# Mutating a minibinder against a putative signaling protein from Selenomonas

The target is a putative signaling protein from Selenomonas, possibly just one domain of it: MGFFNFGKSKEPLYNQRAKEKAAANQAAEQASFNHKPAVQAQHKSAPYHDTVKNNENNDKQLIYGINYLDERMGELTEAEAGIAEYIHKMGETYAGIGQVNEDFSSLNDNFNSLNDYAQNISTIMKDAHEVVHNAGSDVGTLSVKTQEIGEKLDSIMQVFQQLEDNFDNINKMSEGIEGIATRTNLLSLNASIEAARAGEAGRGFSVVAENIRELAASTKGMVEGIDANISSLRQTLVELNKVIDETKEKAAENAAFVDRVQESFANVAESTKSVNDYSSKIVAGIQRTSDMMGSVSDGTNSVGGLVKSMRANILGLKELMSEKNVIACSMIDFLRQVKVLLKERHG

The starting design is a minibinder of 87 residues: MSKLMQLKLAKRLIKKLFQLLKILKKYKKIVEKELGGDTSEIDRVMAKAKARIIEVANDIIDLFKDDPGGEDKVKEAEDTIEEVENF

Predicted structure:
Amino acid sequence: MGFFNFGKSKEPLYNQRAKEKAAANQAAEQASFNHKPAVQAQHKSAPYHDTVKNNENNDKQLIYGINYLDERMGELTEAEAGIAEYIHKMGETYAGIGQVNEDFSSLNDNFNSLNDYAQNISTIMKDAHEVVHNAGSDVGTLSVKTQEIGEKLDSIMQVFQQLEDNFDNINKMSEGIEGIATRTNLLSLNASIEAARAGEAGRGFSVVAENIRELAASTKGMVEGIDANISSLRQTLVELNKVIDETKEKAAENAAFVDRVQESFANVAESTKSVNDYSSKIVAGIQRTSDMMGSVSDGTNSVGGLVKSMRANILGLKELMSEKNVIACSMIDFLRQVKVLLKERHG
Amino acid sequence: MSKLMQLKLAKRLIKKLFQLLKILKKYKKIVEKELGGDTSEIDRVMAKAKARIIEVANDIIDLFKDDPGGEDKVKEAEDTIEEVENF
Repeated sequence: MGFFNFGKSKEPLYNQRAKEKAAANQAAEQASFNHKPAVQAQHKSAPYHDTVKNNENNDKQLIYGINYLDERMGELTEAEAGIAEYIHKMGETYAGIGQVNEDFSSLNDNFNSLNDYAQNISTIMKDAHEVVHNAGSDVGTLSVKTQEIGEKLDSIMQVFQQLEDNFDNINKMSEGIEGIATRTNLLSLNASIEAARAGEAGRGFSVVAENIRELAASTKGMVEGIDANISSLRQTLVELNKVIDETKEKAAENAAFVDRVQESFANVAESTKSVNDYSSKIVAGIQRTSDMMGSVSDGTNSVGGLVKSMRANILGLKELMSEKNVIACSMIDFLRQVKVLLKERHG
Repeated sequence: MSKLMQLKLAKRLIKKLFQLLKILKKYKKIVEKELGGDTSEIDRVMAKAKARIIEVANDIIDLFKDDPGGEDKVKEAEDTIEEVENF
């Protein structure tokens, strides 16, 4: 059972067979070498130079053969040197695949960060949409309040018309009182004239008539005061109408401003929707890219494993070739010793 | 404002897709030149990545093509398409 070795440190089977073959070849060559005729000079009368020439020619052919094998060994050794270079190159290839895997891992982290960024933008757009919605509601309330102001201004205008009607009525009453005062003044004047015609007998009546005339004049003065006050109130209504008209104009400007703000909010709402839709598109694109990266990453892991196996197989092959070279070098060293011995026989 | 946010997202995705193309090109070189292997799957993924860069660049062009101040952004996106097609 010399060809089966158990254990981690035992020689491979091919090394044992190669050593056995080398030993057999060495024994065969030694047997051929040992067959030289040792007693030839004592028993022969044959010409000595014929025997010497035959040995010399055989030895020259043997030396030629040994030199041929030595050259073939050199060529074999040179061919084997390329394997070491190839093993080194496979190591560089494996490292390159490893670097590609590290680059994919880093890029995947970068895509995850971009995905988070896109989701944060979606949250911001949702919050912005809610702010715009609430602002639009507030502006809608402002529009209603502006319309109510317009309605109240119309009500005030109706009150102003009622005041104008009241002022007209007061003017008519004032005209009536002025007419009474004017007629009273004329009656008292006539009474004063008649009292004066009566002389001493009319003196008491004259005082009464003059007092009535003074009362009529005073009444007329009060009517003039009433007329001045009404005129002043009409002037105040003119100024109030001007304020109402200016307020209506400001309300109309406010309504137009509200319309522009509502349009602006509609544009912002559309923009936030557009950003949110595009953010979703980016997230979907990231997912498709991640799937592509996963497929390639599986491929790089497979290729890395293959390269690692190839390198191990080539290293094993190099070990086998090294063991073969030990045997070949042993054989050529023996042949070189034979060559030295052959040259010494002639020299 | 909204367009600028979309532009920022698009440019970030394009940048990362170019990084992917560079990694794939390195991987393709190893498989093809050093191992003599089939690169058809790598080529397929590279083609998809290039198509996606062009798609995103066209999104930028559509976004800014009618804007008075957007000519620079449109030109940059067109340059990106040309760069990808030459990759």

The site runs along the target's helices, roughly residues 90–125 and 271–307. Binder helix 1 lies along a largely hydrophobic strip that includes target Ile97, Val100, Phe104, Leu107, Phe111, Leu114 and Tyr117. Binder helix 2 sits to one side, by target Tyr278, Lys281, Arg288, Met292 and Val296.

All structures here are models, and every verdict on binding comes from a computed assessment of the interface, with nothing measured. Each mutant is built on the best design so far and compared with it. Mutations always refer to the binder.

## Arg12→Lys + Leu20→Asn + Ile30→Phe

Predicted binding is much weaker, so the starting design stays. The mutant has no reliable pose, leaving only the old contacts to reason from. On binder helix 1, Arg12 lies against target Leu114 and Tyr117, Leu20 against Phe104, Leu107 and Met293, and Ile30 against Gly96 and Ile97. Lysine keeps the charge, but asparagine puts a polar amide in an oily patch, and phenylalanine may be too large for its close fit.

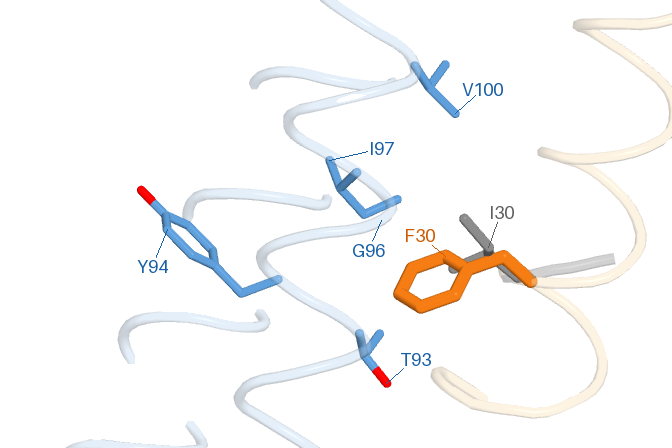
Ile30→Phe overlaid on the earlier design's pose, with the old side chain gray, the new one orange, and target residues including Gly96, Ile97 and Val100 blue. In every panel, a dashed line is a polar contact in that particular model; the description keeps to bonds found in a majority of the models.

## Ala10→Leu + Lys16→Met + Tyr27→Phe

This mutant is also predicted to bind far more weakly, cannot be placed with confidence, and is dropped. Binder Tyr27 nestles among target Ile97, Val100, Val296 and Thr300 and hydrogen-bonds to the backbone of Gly299 and Thr300. Phenylalanine lacks the hydroxyl for such bonds. Leucine might also crowd target Tyr278 where Ala10 fits, and methionine alters position 16's contact with target Leu107, Asn110 and Phe111.

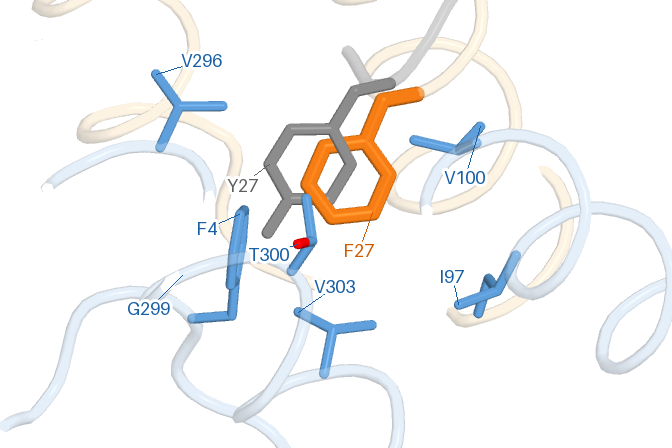
Tyr27→Phe among target Ile97, Val100, Val296, Gly299 and Thr300.

## Lys8→Ser + Leu17→Phe

Predicted binding is weaker, and the pair is discarded. Binder Phe17 rests against target Phe111 and Thr289, which leucine only grazes. However, short Ser8 nearly loses the contact that lysine makes with target Tyr117, and binder Gln19 leaves target Leu107. The lost packing may outweigh the gain, or the new ring may shift the helix.

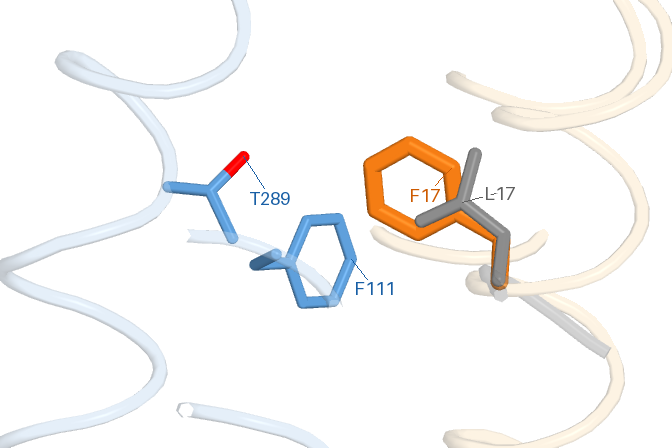
Leu17→Phe beside target Phe111 and Thr289.

## Ser2→Arg + Gln6→Ser

The result is much weaker predicted binding with no dependable pose, and the starting design remains. At the beginning of helix 1, binder Ser2 touches target Ser271, while Gln6 hydrogen-bonds to Ser274 and lies against Val275 and Tyr278. Arginine may be too bulky for the first spot, and serine too short for the second.

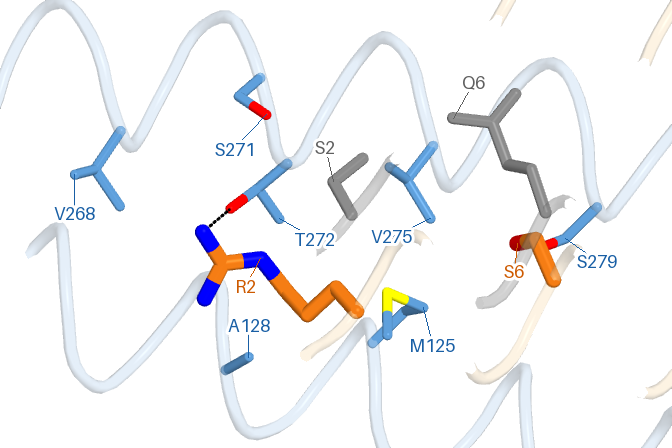
Ser2→Arg and Gln6→Ser near target Ser271, Val275 and Ser279.

## Leu9→Phe + Leu17→Val + Glu34→Ser

Predicted binding falls sharply, and none of these mutations is kept. Binder Leu9 sits among target Tyr117, Ala118, Ile121, Tyr278 and Ser279. Leu17 brushes target Phe111 and Thr289, and Glu34 hydrogen-bonds to target Thr93. Valine is less favorable in a helix than leucine, which could matter, but without a trustworthy pose the cause stays open.

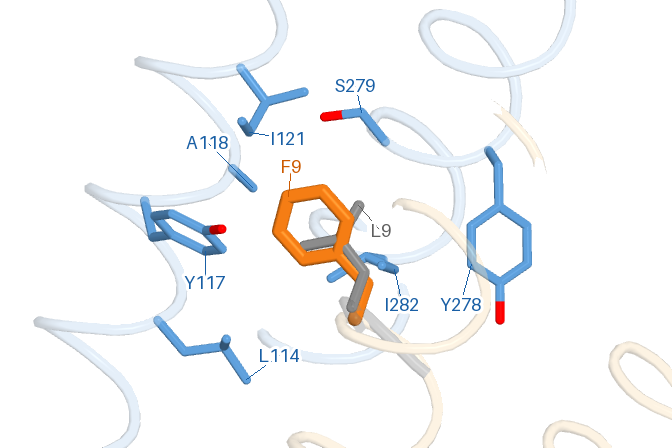
Leu9→Phe near target Tyr117, Ala118, Ile121 and Tyr278.

## Lys16→Asn + Ile23→Arg

Far weaker binding is predicted, again without a credible pose, so the starting design holds. Binder Ile23 lies against target Asp103, Phe104 and Leu107. Arginine could pair with the aspartate, but would probably push its charge against the two hydrophobic residues. Asparagine also removes most of the carbon chain that binder Lys16 lays on target Leu107 and Phe111.

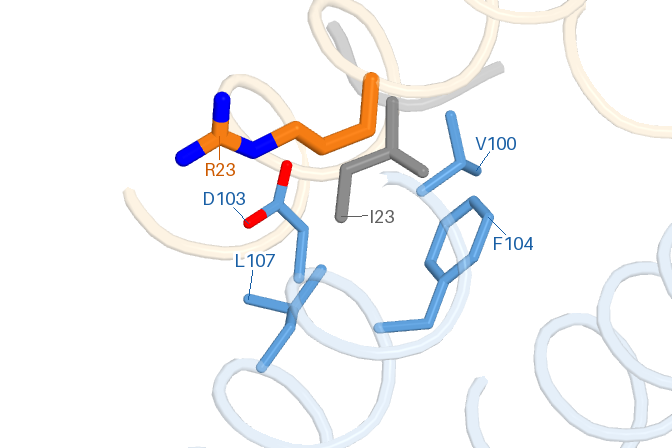
Ile23→Arg beside target Val100, Asp103, Phe104 and Leu107.

## Ser2→Thr + Val45→Trp + Arg52→Gln

Predicted binding is stronger, and this becomes the best design so far. On helix 2, binder Arg52 sits close to target Arg288, positive against positive. Neutral Gln52 removes that repulsion and hydrogen-bonds to target Thr289 and the Gly285 backbone. Binder Trp45 keeps valine's contacts with target Met292 and Val296 and extends over Ser295, while Thr2 moves from target Ser271 to Val275.

Charge relief and broader packing plausibly both help, though their shares cannot be separated. The gain comes despite binder Gln6 losing its hydrogen bond to target Ser274, and binder Leu9 and Leu20 losing contact with target Ile121 and Met293, respectively.

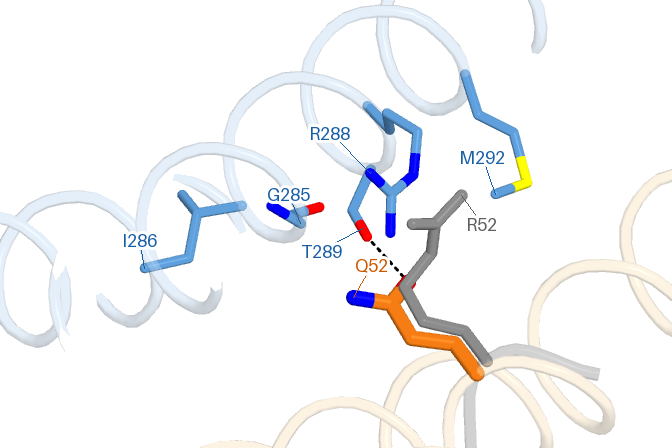
Arg52→Gln near target Gly285, Arg288 and Thr289.

## Lys16→Thr + Trp45→Val + Asp59→Glu

This combination is predicted to bind much more weakly and is set aside. Binder Thr16 only skims target Leu107 and Leu114, where lysine lies against Asn110, Phe111 and Leu114. Val45 gives up target Ser295. Glu59 still touches target Tyr278 but loses aspartate's hydrogen bond to it and salt bridge with Lys281. The charge is unchanged, so the extra carbon probably misplaces the carboxylate. Scattered new contacts along helix 1 do not compensate.

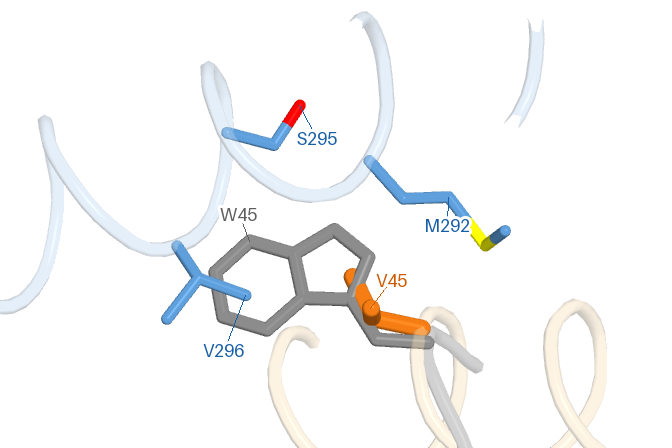
Trp45→Val beside target Met292, Ser295 and Val296.

## Arg12→Lys + Lys16→Leu

Stronger predicted binding makes this the best design so far. Binder Lys12 keeps arginine's contacts with target Leu114 and Tyr117. Leu16 adds target Leu107 to Asn110, Phe111 and Leu114, and binder Leu9 regains target Ile121. An uncharged, branched side chain seems well suited to this mostly nonpolar patch, although neither mutation is tested alone.

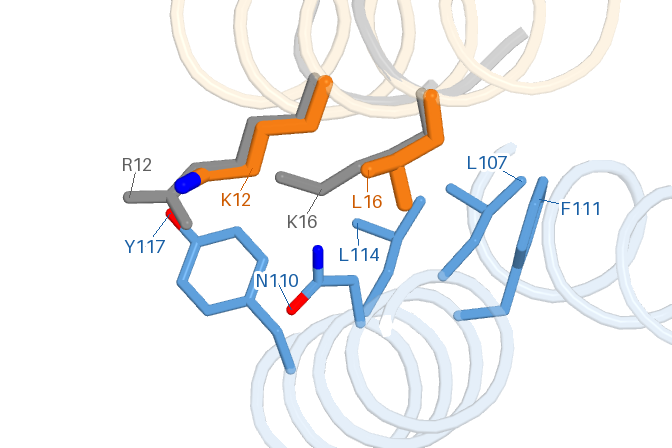
Lys16→Leu and Arg12→Lys along target Leu107, Asn110, Phe111, Leu114 and Tyr117.

## Leu16→Met + Leu35→Ile + Gln52→Lys

Predicted binding drops a long way, and the mutant is not kept. Binder Lys52 loses glutamine's hydrogen bonds and puts a positive charge back beside target Arg288, whose salt bridge with binder Glu55 disappears. Met16 loses target Leu107, suggesting that shape matters as well as hydrophobicity. Ile35 keeps leucine's contacts with target Thr93 and Val307, making it the least obvious suspect.

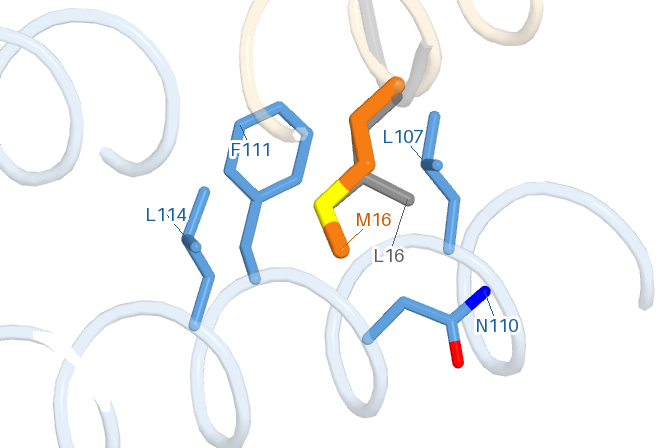
Leu16→Met beside target Leu107, Asn110, Phe111 and Leu114.

## Lys48→Tyr + Gln52→His

Predicted binding is about the same, so the best design so far stands. Binder Tyr48 settles against target Met292, which lysine hardly reaches, and binder Leu20 also gains that contact. His52 still touches target Gly285 and hydrogen-bonds to Thr289, but loses the backbone bond. Gains and losses may cancel, and a mostly neutral histidine appears acceptable near target Arg288.

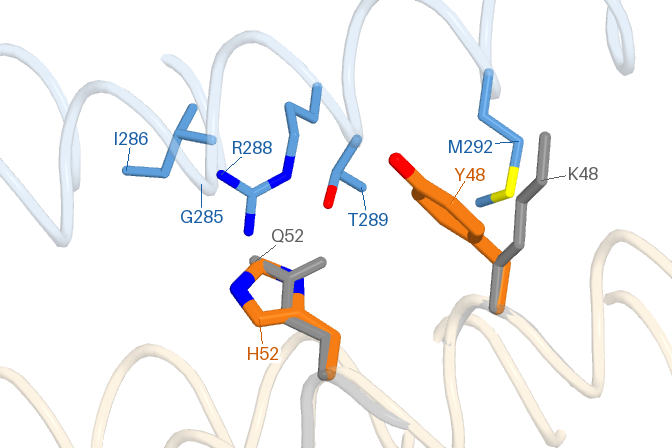
Gln52→His and Lys48→Tyr near target Gly285, Arg288, Thr289 and Met292.

## Leu16→Thr + Leu35→Gly

Here predicted binding is far weaker, and both leucines stay. Binder Thr16 holds only target Phe111, while Gly35, with no side chain, loses target Thr93 and Val307. Binder Asp59 also loses its hydrogen bond to target Tyr278. New hydrogen bonds from binder Gln6 and Gln19 apparently cannot replace the missing hydrophobic packing.

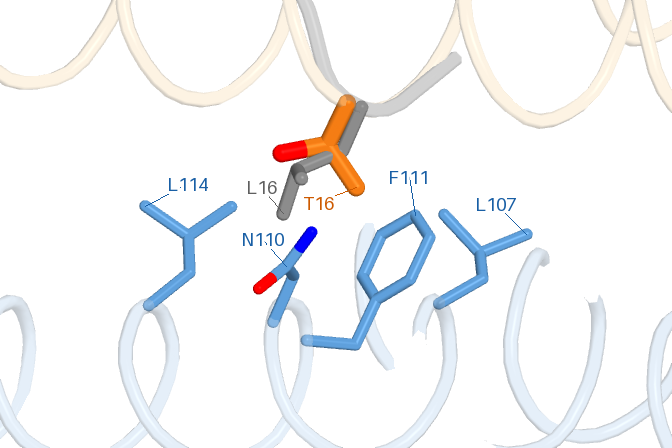
Leu16→Thr beside target Leu107, Asn110, Phe111 and Leu114.

## Ile30→Val + Glu34→Ser + Trp45→Phe

Little changes in predicted binding, and the mutations are not carried forward. Each keeps its predecessor's target partners: Val30 lies on Gly96 and Ile97, Ser34 hydrogen-bonds to Thr93, and Phe45 covers Met292, Ser295 and Val296. Smaller side chains seem adequate here, even though binder Leu13 slips off target Phe111 and Leu35 off Thr93.

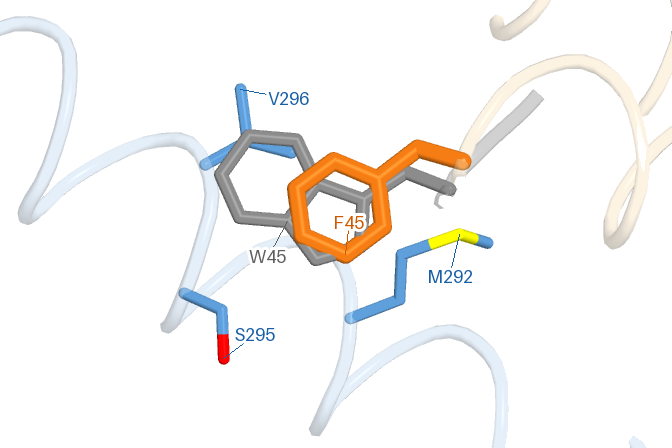
Trp45→Phe beside target Met292, Ser295 and Val296.

## Leu9→Phe + Glu34→Asn

Predicted binding is essentially unchanged, leaving the best design so far in place. Binder Phe9 additionally reaches target Leu114 and Ile282, and Asn34 keeps the hydrogen bond to target Thr93. Perhaps offsetting this, binder Lys8 leaves target Tyr117 and Asp59 loses its hydrogen bond to target Tyr278.

Leu9→Phe and Glu34→Ser have now each appeared without a net penalty. That casts suspicion on Leu17→Val in their earlier combination, although the surrounding sequence has since changed.

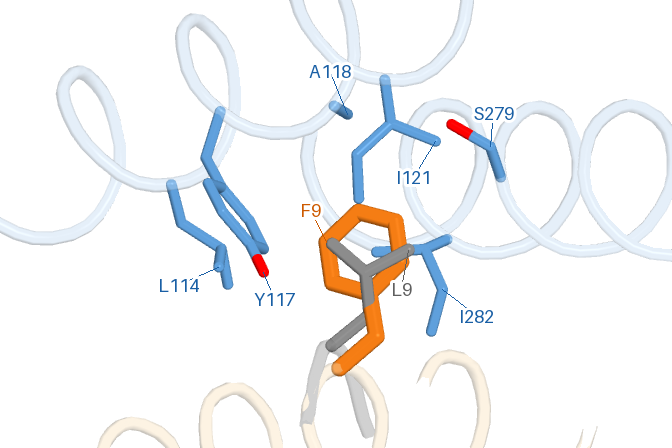
Leu9→Phe among target Leu114, Tyr117, Ala118, Ile121, Ser279 and Ile282.

## The final design

The best design overall carries Ser2→Thr + Arg12→Lys + Lys16→Leu + Val45→Trp + Arg52→Gln. Its interface is confidently modelled, and its predicted binding is far stronger than the starting design's.

Final sequence: MTKLMQLKLAKKLIKLLFQLLKILKKYKKIVEKELGGDTSEIDRWMAKAKAQIIEVANDIIDLFKDDPGGEDKVKEAEDTIEEVENF

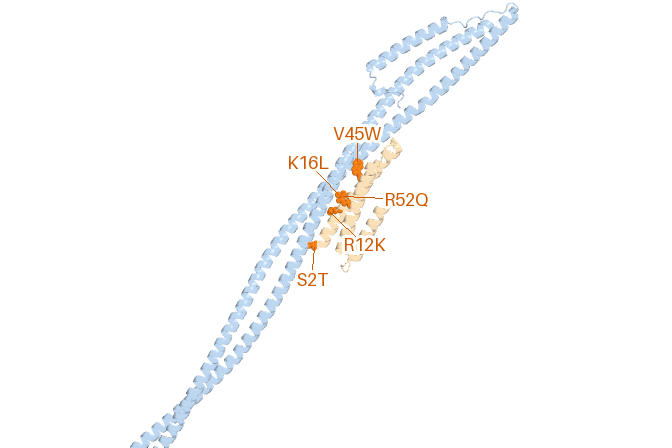
The final complex, with the target pale blue, the binder pale orange and side chains that differ from the start as orange spheres.

## What this target wants from a binder

The predictions favor a hydrophobic face on binder helix 1, carried by Leu9, Leu13, Leu16, Leu20, Ile23, Tyr27, Ile30 and Leu35. Leucine looks best at position 16, across target Leu107, Phe111 and Leu114. Tyr27 adds a hydrogen bond to the target backbone, and binder Lys26 pairs with target Asp103. Binder position 9 tolerates phenylalanine, 30 tolerates valine, and 34 accepts several side chains that hydrogen-bond to target Thr93.

On helix 2, the predictions favor an aromatic residue at 45, over target Met292 and Val296, and a neutral hydrogen-bonding residue at 52. Binder Glu55 and Asp59 complement target Lys281, with Glu55 also reaching Arg288 and Asp59 bonding to Tyr278.

The main things to avoid appear to be positive charge at binder position 52, short polar residues or methionine at 16, and polar or charged residues at 20 and 23. Removing Tyr27's hydroxyl or Leu35's side chain, lengthening Asp59 and replacing Leu17 also look risky. Because every mutant combines mutations, these preferences remain inferences about individual positions.